# Mutational series of a nanobody against an Fe-S cluster protector protein

The starting design is a 124-residue nanobody (VHH) that sits across helices and loops of its target, the Fe-S cluster protector protein from unclassified Acidobacteriota.

Target sequence: MPQCRRCGKAGDSPPPHRIPFPPEVKEKVASSVCAECWREWEDMEVKVINEYRLNFLDPDHRAMLQRACLEYLNLQA

Starting design: QVQLVESGGGMVQPGGSLRLSCAASGFTVRYHYMSWVRRAPGKGPEWVSTIMARNGGTSYADSVKGRFTISRDNAKNTLYLQMNSLKPEDTALYYCTAIDYDDSDSDDIDVLYWGQGTQVTVSS

Structure prediction before any mutation:
């Protein structure tokens, strides 16, 4: 992709199978951010889950994680 | 068809250890969030631990942190829970769960799958 929304550099897109989110979010990430920024989110994701004690039984917590990802990657509306 | 089959439960004395296994079929464990959940007698489900898709990052409930370790073997398509320093409070039916976002024929994104459970009993 020519310009990553997070870092501004040109780069490879992350492989879709590395993005464990619903198809709409997966496509948005894969078309908008580079693989390097996605890996930075993967590291941040662990911190977010532990900081907020996200419970994967709770669909609201799963949705919060997706929103945090979009915010981190500068993919908010 | 997705299947999750737990095993490795049993009876153990306080302070003991057990290793639970969850054999998965119909999907690849590496690409999904996978969790252990337990249900103690007379109680609702309690989340225990999650392993993240791809990077393998982990999180734990406060009640088990430092004693339990979630892991996976991608070659065997199997999830594990190593339980050390077991307490009577850990007595429960332990379930393996998974979220599958890649169901191509359904609007049922964010589907949570459950196994049948394996019993862990910690008694003095």

Numbering is sequential along each chain. The binder's CDR1 and CDR3 meet the target loop around P20, while CDR2 lies along the target helix spanning E42 to N50. Binder framework residues V37, W47 and W114 surround target L57. All structures and binding effects are computed, and none has been tested experimentally.

## 1. S59D

Binder S59, in CDR2, only grazes target I49 and N50. Introduced into the starting design, S59D produces a predicted loss in binding. The variant cannot be placed reliably, so contacts offer no explanation.

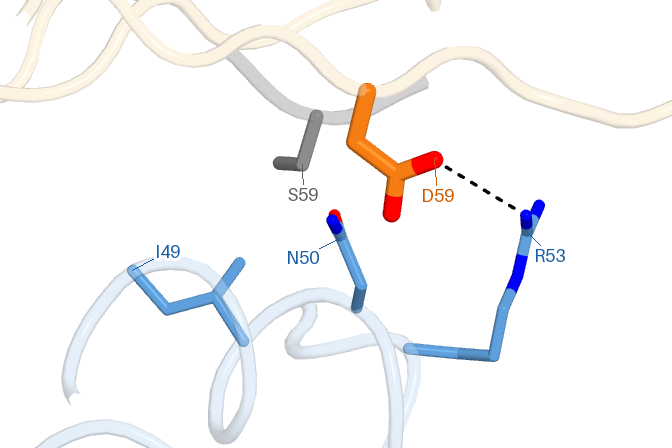
S59D near target I49, N50 and R53, with the old side chain gray, the new one orange and target residues blue. In every panel, a dashed line is a polar contact in that particular model; a bond that most other predictions lack is treated as absent in the text.

## 2. Y33N and D102P

Binder Y33, in CDR1, contacts target P20, F21 and F56 and hydrogen-bonds to E45; binder D102, in CDR3, has no steady partner. Modeled affinity following both mutations turns out lower. The pose is uncertain, and neither mutation can be singled out.

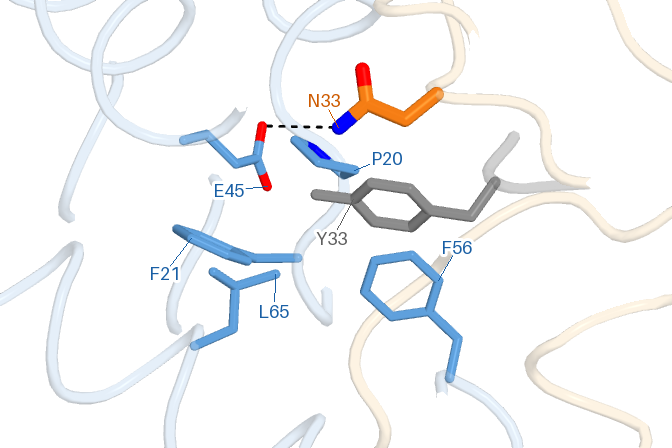
Y33N with target P20, F21, E45 and F56.

## 3. M52K and Y101T

Binder M52 (CDR2) rests against target V46 and I49, and binder Y101 (CDR3) against target P20, F21 and P22. Relative to the working design, predicted binding deteriorates. No dependable pose emerges, possibly because both hydrophobic patches lose suitable partners.

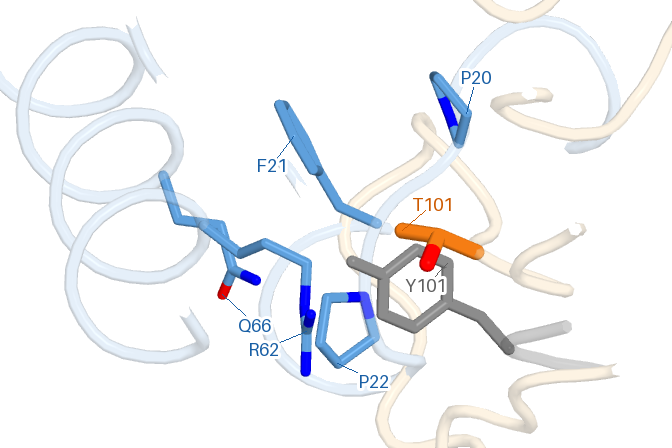
Y101T overlaid on the earlier pose, with target P20, F21 and P22.

## 4. T50I

Binder T50, in CDR2, touches target F56. Introduced into the working design, T50I produces essentially no change in predicted binding and is not kept. Isoleucine meets the same ring, suggesting that either branched side chain suffices; added packing elsewhere brings no evident benefit.

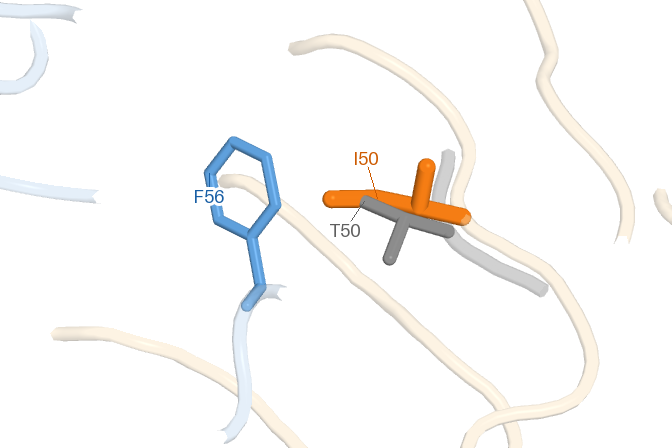
T50I beside target F56.

## 5. Y33L

Binder Y33 bridges target P20, F21, E45 and F56. Computed affinity following Y33L turns out lower. The binding mode is unresolved, but hydrophobicity alone seems unable to replace tyrosine's ring and hydroxyl.

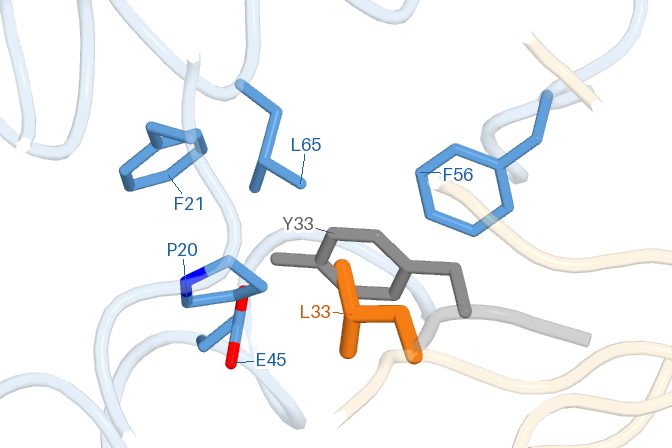
Y33L among target P20, F21, E45 and F56.

## 6. Y33K and M52S

Binder Y33 hydrogen-bonds to target E45, and binder M52 covers target V46 and I49. Relative to the working design, modeled binding deteriorates. No clear pose forms; any attraction between lysine and target E45 apparently cannot offset the two replacements.

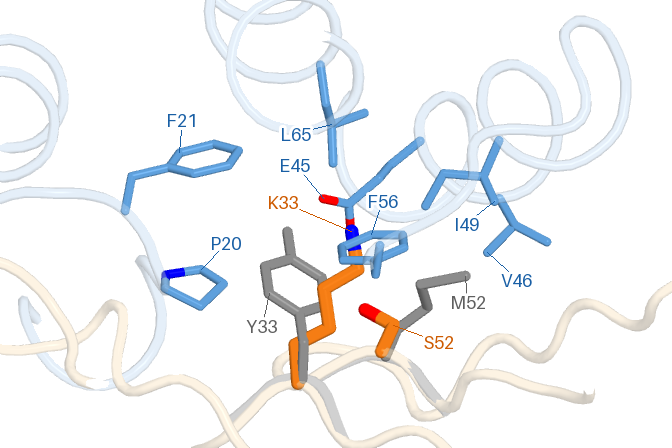
Y33K and M52S overlaid on the earlier pose, with target E45, V46, I49 and F56.

## 7. Y33D and T58A

Binder Y33 engages target E45 and nearby nonpolar residues, while the backbone of binder T58 (CDR2) hydrogen-bonds to target N50. Together the mutations produce a predicted loss in binding. Placement is uncertain; aspartate may repel target E45, although its effect is not isolated.

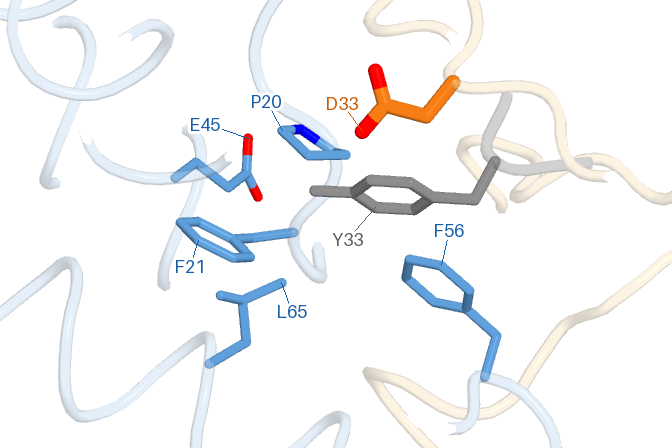
Y33D near target P20, F21, E45 and F56.

## 8. M52L and N55T

In CDR2, binder M52 contacts target V46 and I49, and binder N55 hydrogen-bonds to the backbone of target E42. Predicted affinity following both mutations turns out much higher, and this variant becomes the working design.

Leucine keeps methionine's contacts and adds target E45, while threonine trades the hydrogen bond for packing against target E42. These branched side chains may fit the helix more snugly, but their contributions cannot be separated.

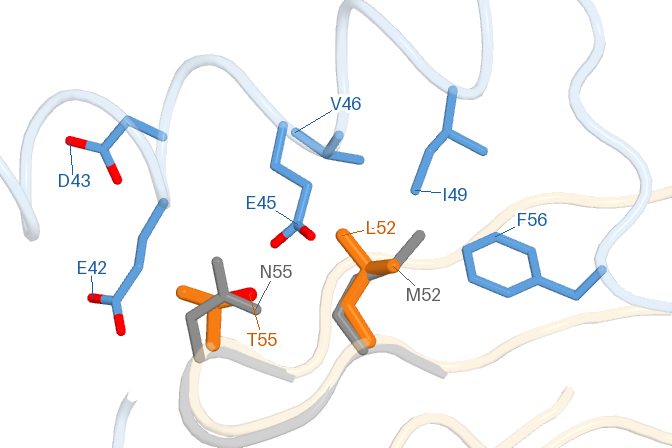
M52L and N55T with target E42, E45, V46 and I49.

## 9. Y101I

Binder Y101 lies against target P20, F21 and P22. Relative to the working design, predicted binding deteriorates sharply. No reliable pose remains, perhaps because the proline-rich loop favors a flat aromatic ring over a branched aliphatic group.

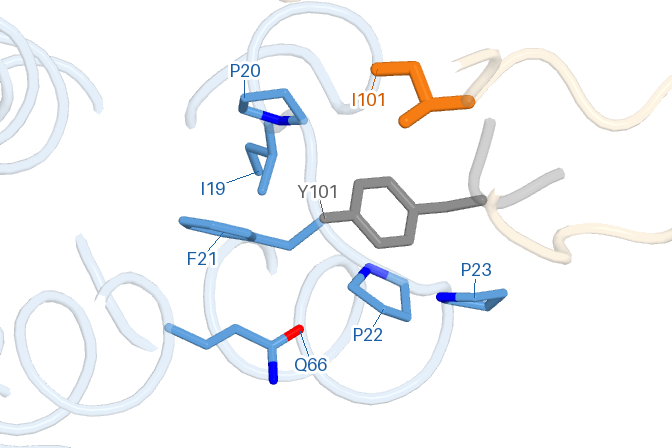
Y101I beside target P20, F21, P22 and Q66.

## 10. T55Y

Binder T55 sits against target E42. Introduced into the working design, T55Y produces a large loss in modeled binding. The complex is poorly defined; tyrosine may be too bulky this close to the helix.

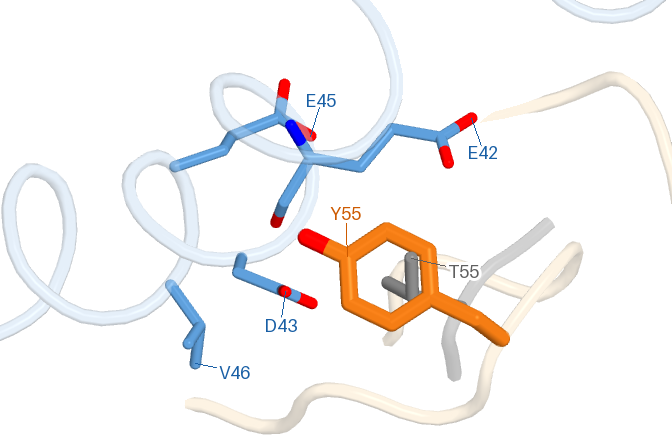
T55Y overlaid on the earlier pose, with target E42, D43, E45 and V46.

## 11. R54Y

Binder R54, in CDR2, touches target R18, bringing like charges together. Computed affinity following R54Y turns out much higher, and the mutation is carried forward. Tyrosine lies against target H17 and R18, probably relieving repulsion while offering a ring that suits both side chains.

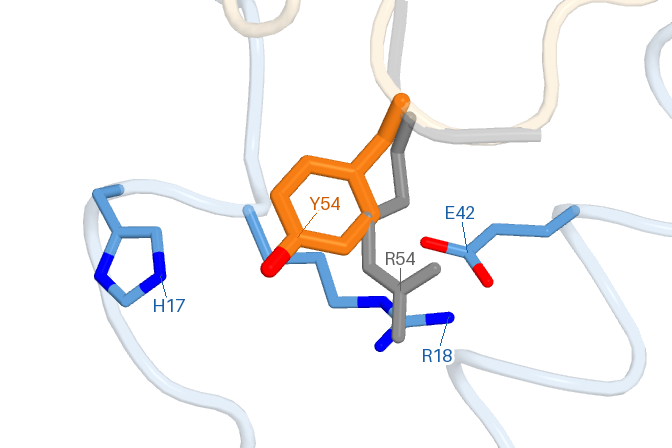
R54Y with target H17, R18 and E42.

## 12. S59Y

Binder S59 now rests on target I49. Relative to the working design, predicted binding deteriorates markedly with S59Y. Tyrosine reaches target V46, I49 and N50, but hydrogen bonds from binder T58 to target N50 and binder Y101 to target Q66 disappear. Its bulk may shift the interface.

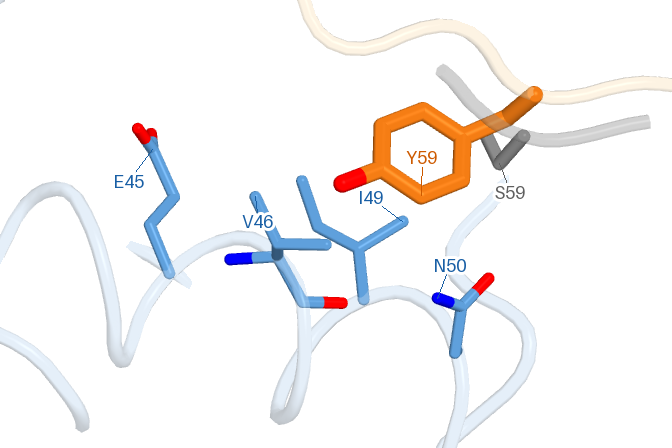
S59Y against target V46, I49 and N50.

## 13. G57L and Y101R

Binder G57 (CDR2) skims target V46; binder Y101 covers target P20 to P22 and hydrogen-bonds to Q66. Together the mutations produce a large predicted loss in binding.

Leucine contacts target V46, while arginine touches target F21 and P22 and bonds to the P20 backbone instead of Q66. Binder T58 loses its bond to target N50, though binder S59 gains one. Crowding in CDR2, the missing ring or both may be responsible.

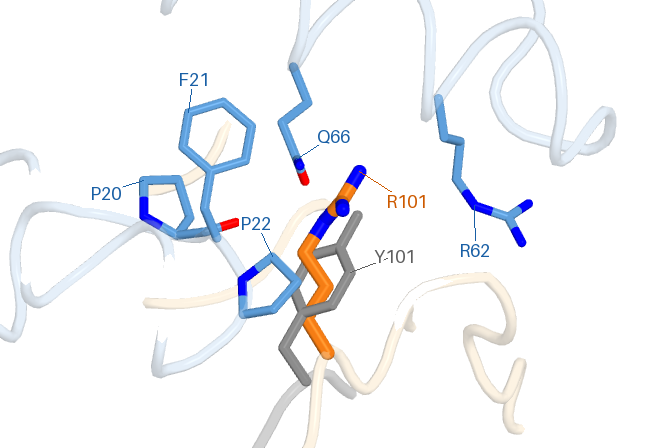
Y101R with target P20, F21, P22 and Q66.

## 14. Y33W and Y101K

Binder Y33 and Y101 both contact target P20 and F21, and hydrogen-bond to target E45 and Q66, respectively. Modeled affinity following both mutations turns out far lower. No trustworthy pose results, plausibly because the shared hold on the target loop is disturbed.

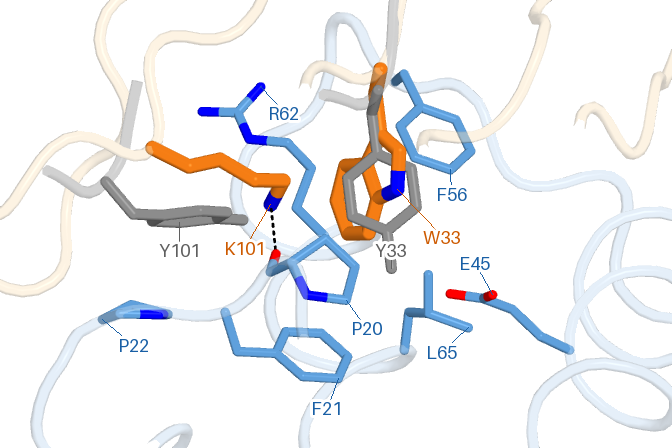
Y33W and Y101K near target P20, F21, P22 and E45.

## 15. S59M and I109Y

Binder S59 contacts target I49, and binder I109 (CDR3) brushes target P22. Relative to the working design, computed binding deteriorates. Methionine adds target V46 and tyrosine settles against target P22, yet binder T58 loses its bond to target N50, which may outweigh the extra packing.

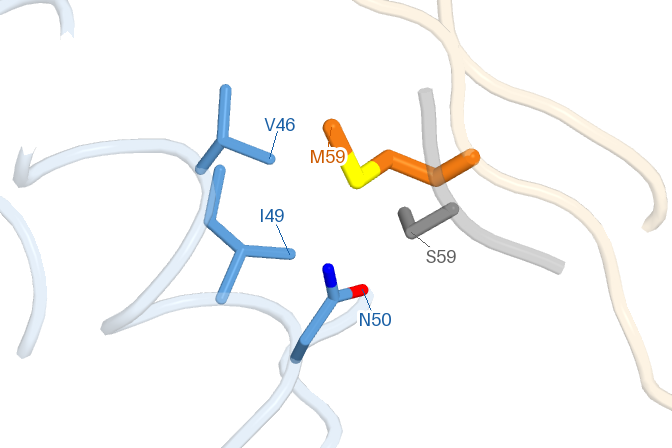
S59M beside target V46, I49 and N50.

## 16. Y33W

Binder Y33 now contacts target P20, F21, E45, F56 and L65. Introduced alone, Y33W produces a large predicted loss in binding. Tryptophan retains target P20, F56 and L65 but loses F21 and E45, including the hydrogen bond. The site appears to need tyrosine's particular shape and hydroxyl.

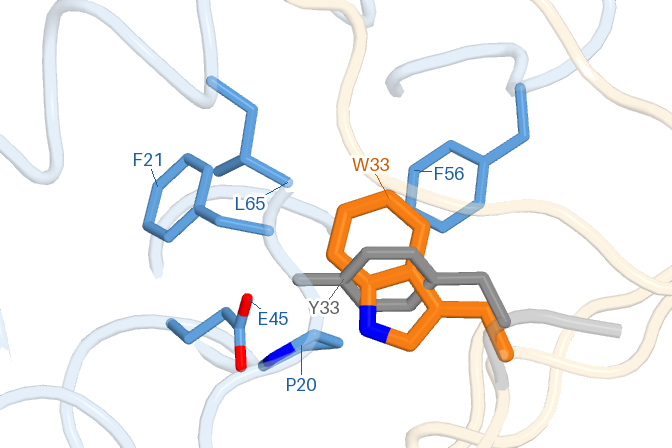
Y33W among target P20, F21, E45, F56 and L65.

## 17. S59H

Binder S59 touches only target I49. Predicted affinity following S59H turns out lower. Histidine contacts target I49, N50 and R53 and hydrogen-bonds to target N50 and the L54 backbone, while binder Y101 loses its bond to target Q66. These contacts, mostly gains, do not readily explain the decline.

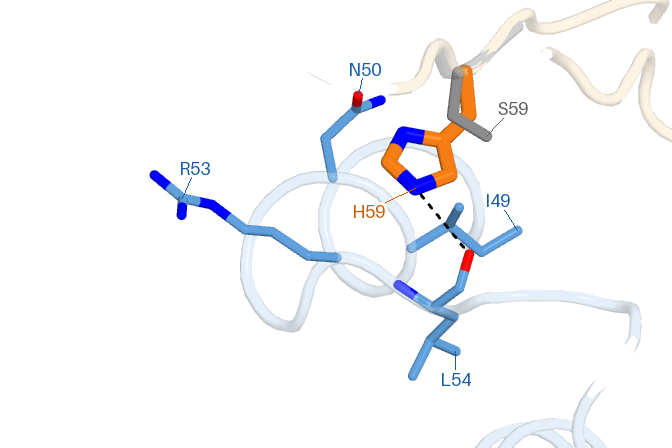
S59H with target I49, N50, R53 and L54.

## 18. A53P

Binder A53, in CDR2, meets target P20. Relative to the working design, modeled binding improves with A53P, which is kept. Proline preserves that contact and may stiffen the loop in a favorable shape. Binder I99 gains target F56, although binder Y31 leaves target H17 and binder D110 loses its salt bridge to target R62.

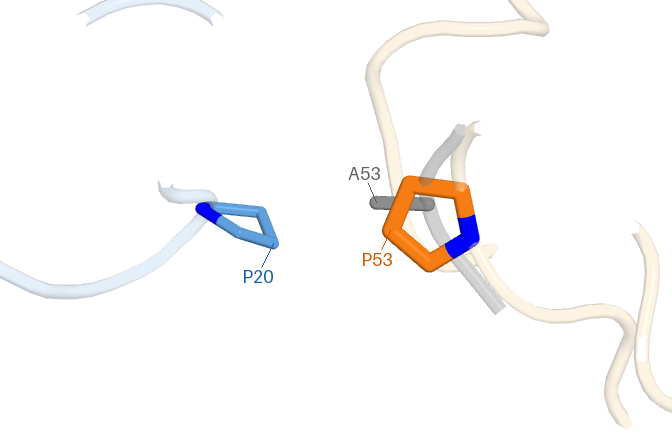
A53P beside target P20.

## 19. I99Y

Binder I99, in CDR3, contacts target F56 and R62. Introduced into the working design, I99Y produces a large loss in predicted binding. Tyrosine keeps only target R62. The salt bridge from binder D110 returns, but binder Y33 loses target F21 and binder Y101 its bond to target Q66, suggesting that the larger ring displaces its neighbors.

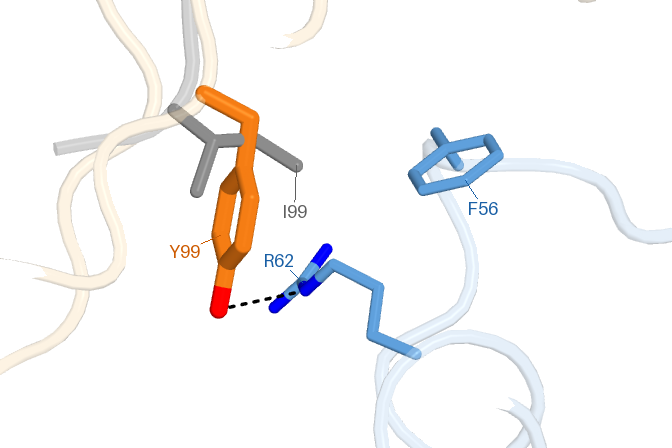
I99Y with target F56 and R62.

## Final design and target preferences

The best design carries M52L, A53P, R54Y and N55T. It has a confidently modeled interface and is predicted to bind far better than the start.

Final sequence: QVQLVESGGGMVQPGGSLRLSCAASGFTVRYHYMSWVRRAPGKGPEWVSTILPYTGGTSYADSVKGRFTISRDNAKNTLYLQMNSLKPEDTALYYCTAIDYDDSDSDDIDVLYWGQGTQVTVSS

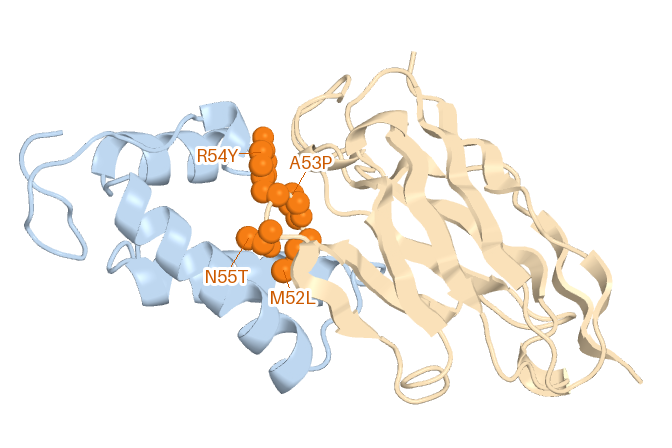
The final complex, with the target pale blue, the binder pale orange and side chains that differ from the start as orange spheres.

The predictions favor tyrosines at binder positions 33 and 101, whose rings cover the target's P20 loop and whose hydroxyls can bond to target E45 and Q66. In CDR2, they favor leucine at 52 together with threonine at 55 against the target helix, proline at 53, and an uncharged aromatic residue at 54 facing target H17 and R18. Binder position 59 does best as a small serine, 99 prefers isoleucine to tyrosine, and 50 accepts threonine or isoleucine. Framework packing around target L57 and the salt bridge from binder D62 to target R53 are also present, though no variant probes them.

The predictions argue against replacing binder Y33 or Y101, placing a positive charge at binder position 54, or adding bulk at binder positions 55, 59 and 99. Extra local contacts often fail to pay when established hydrogen bonds are lost elsewhere.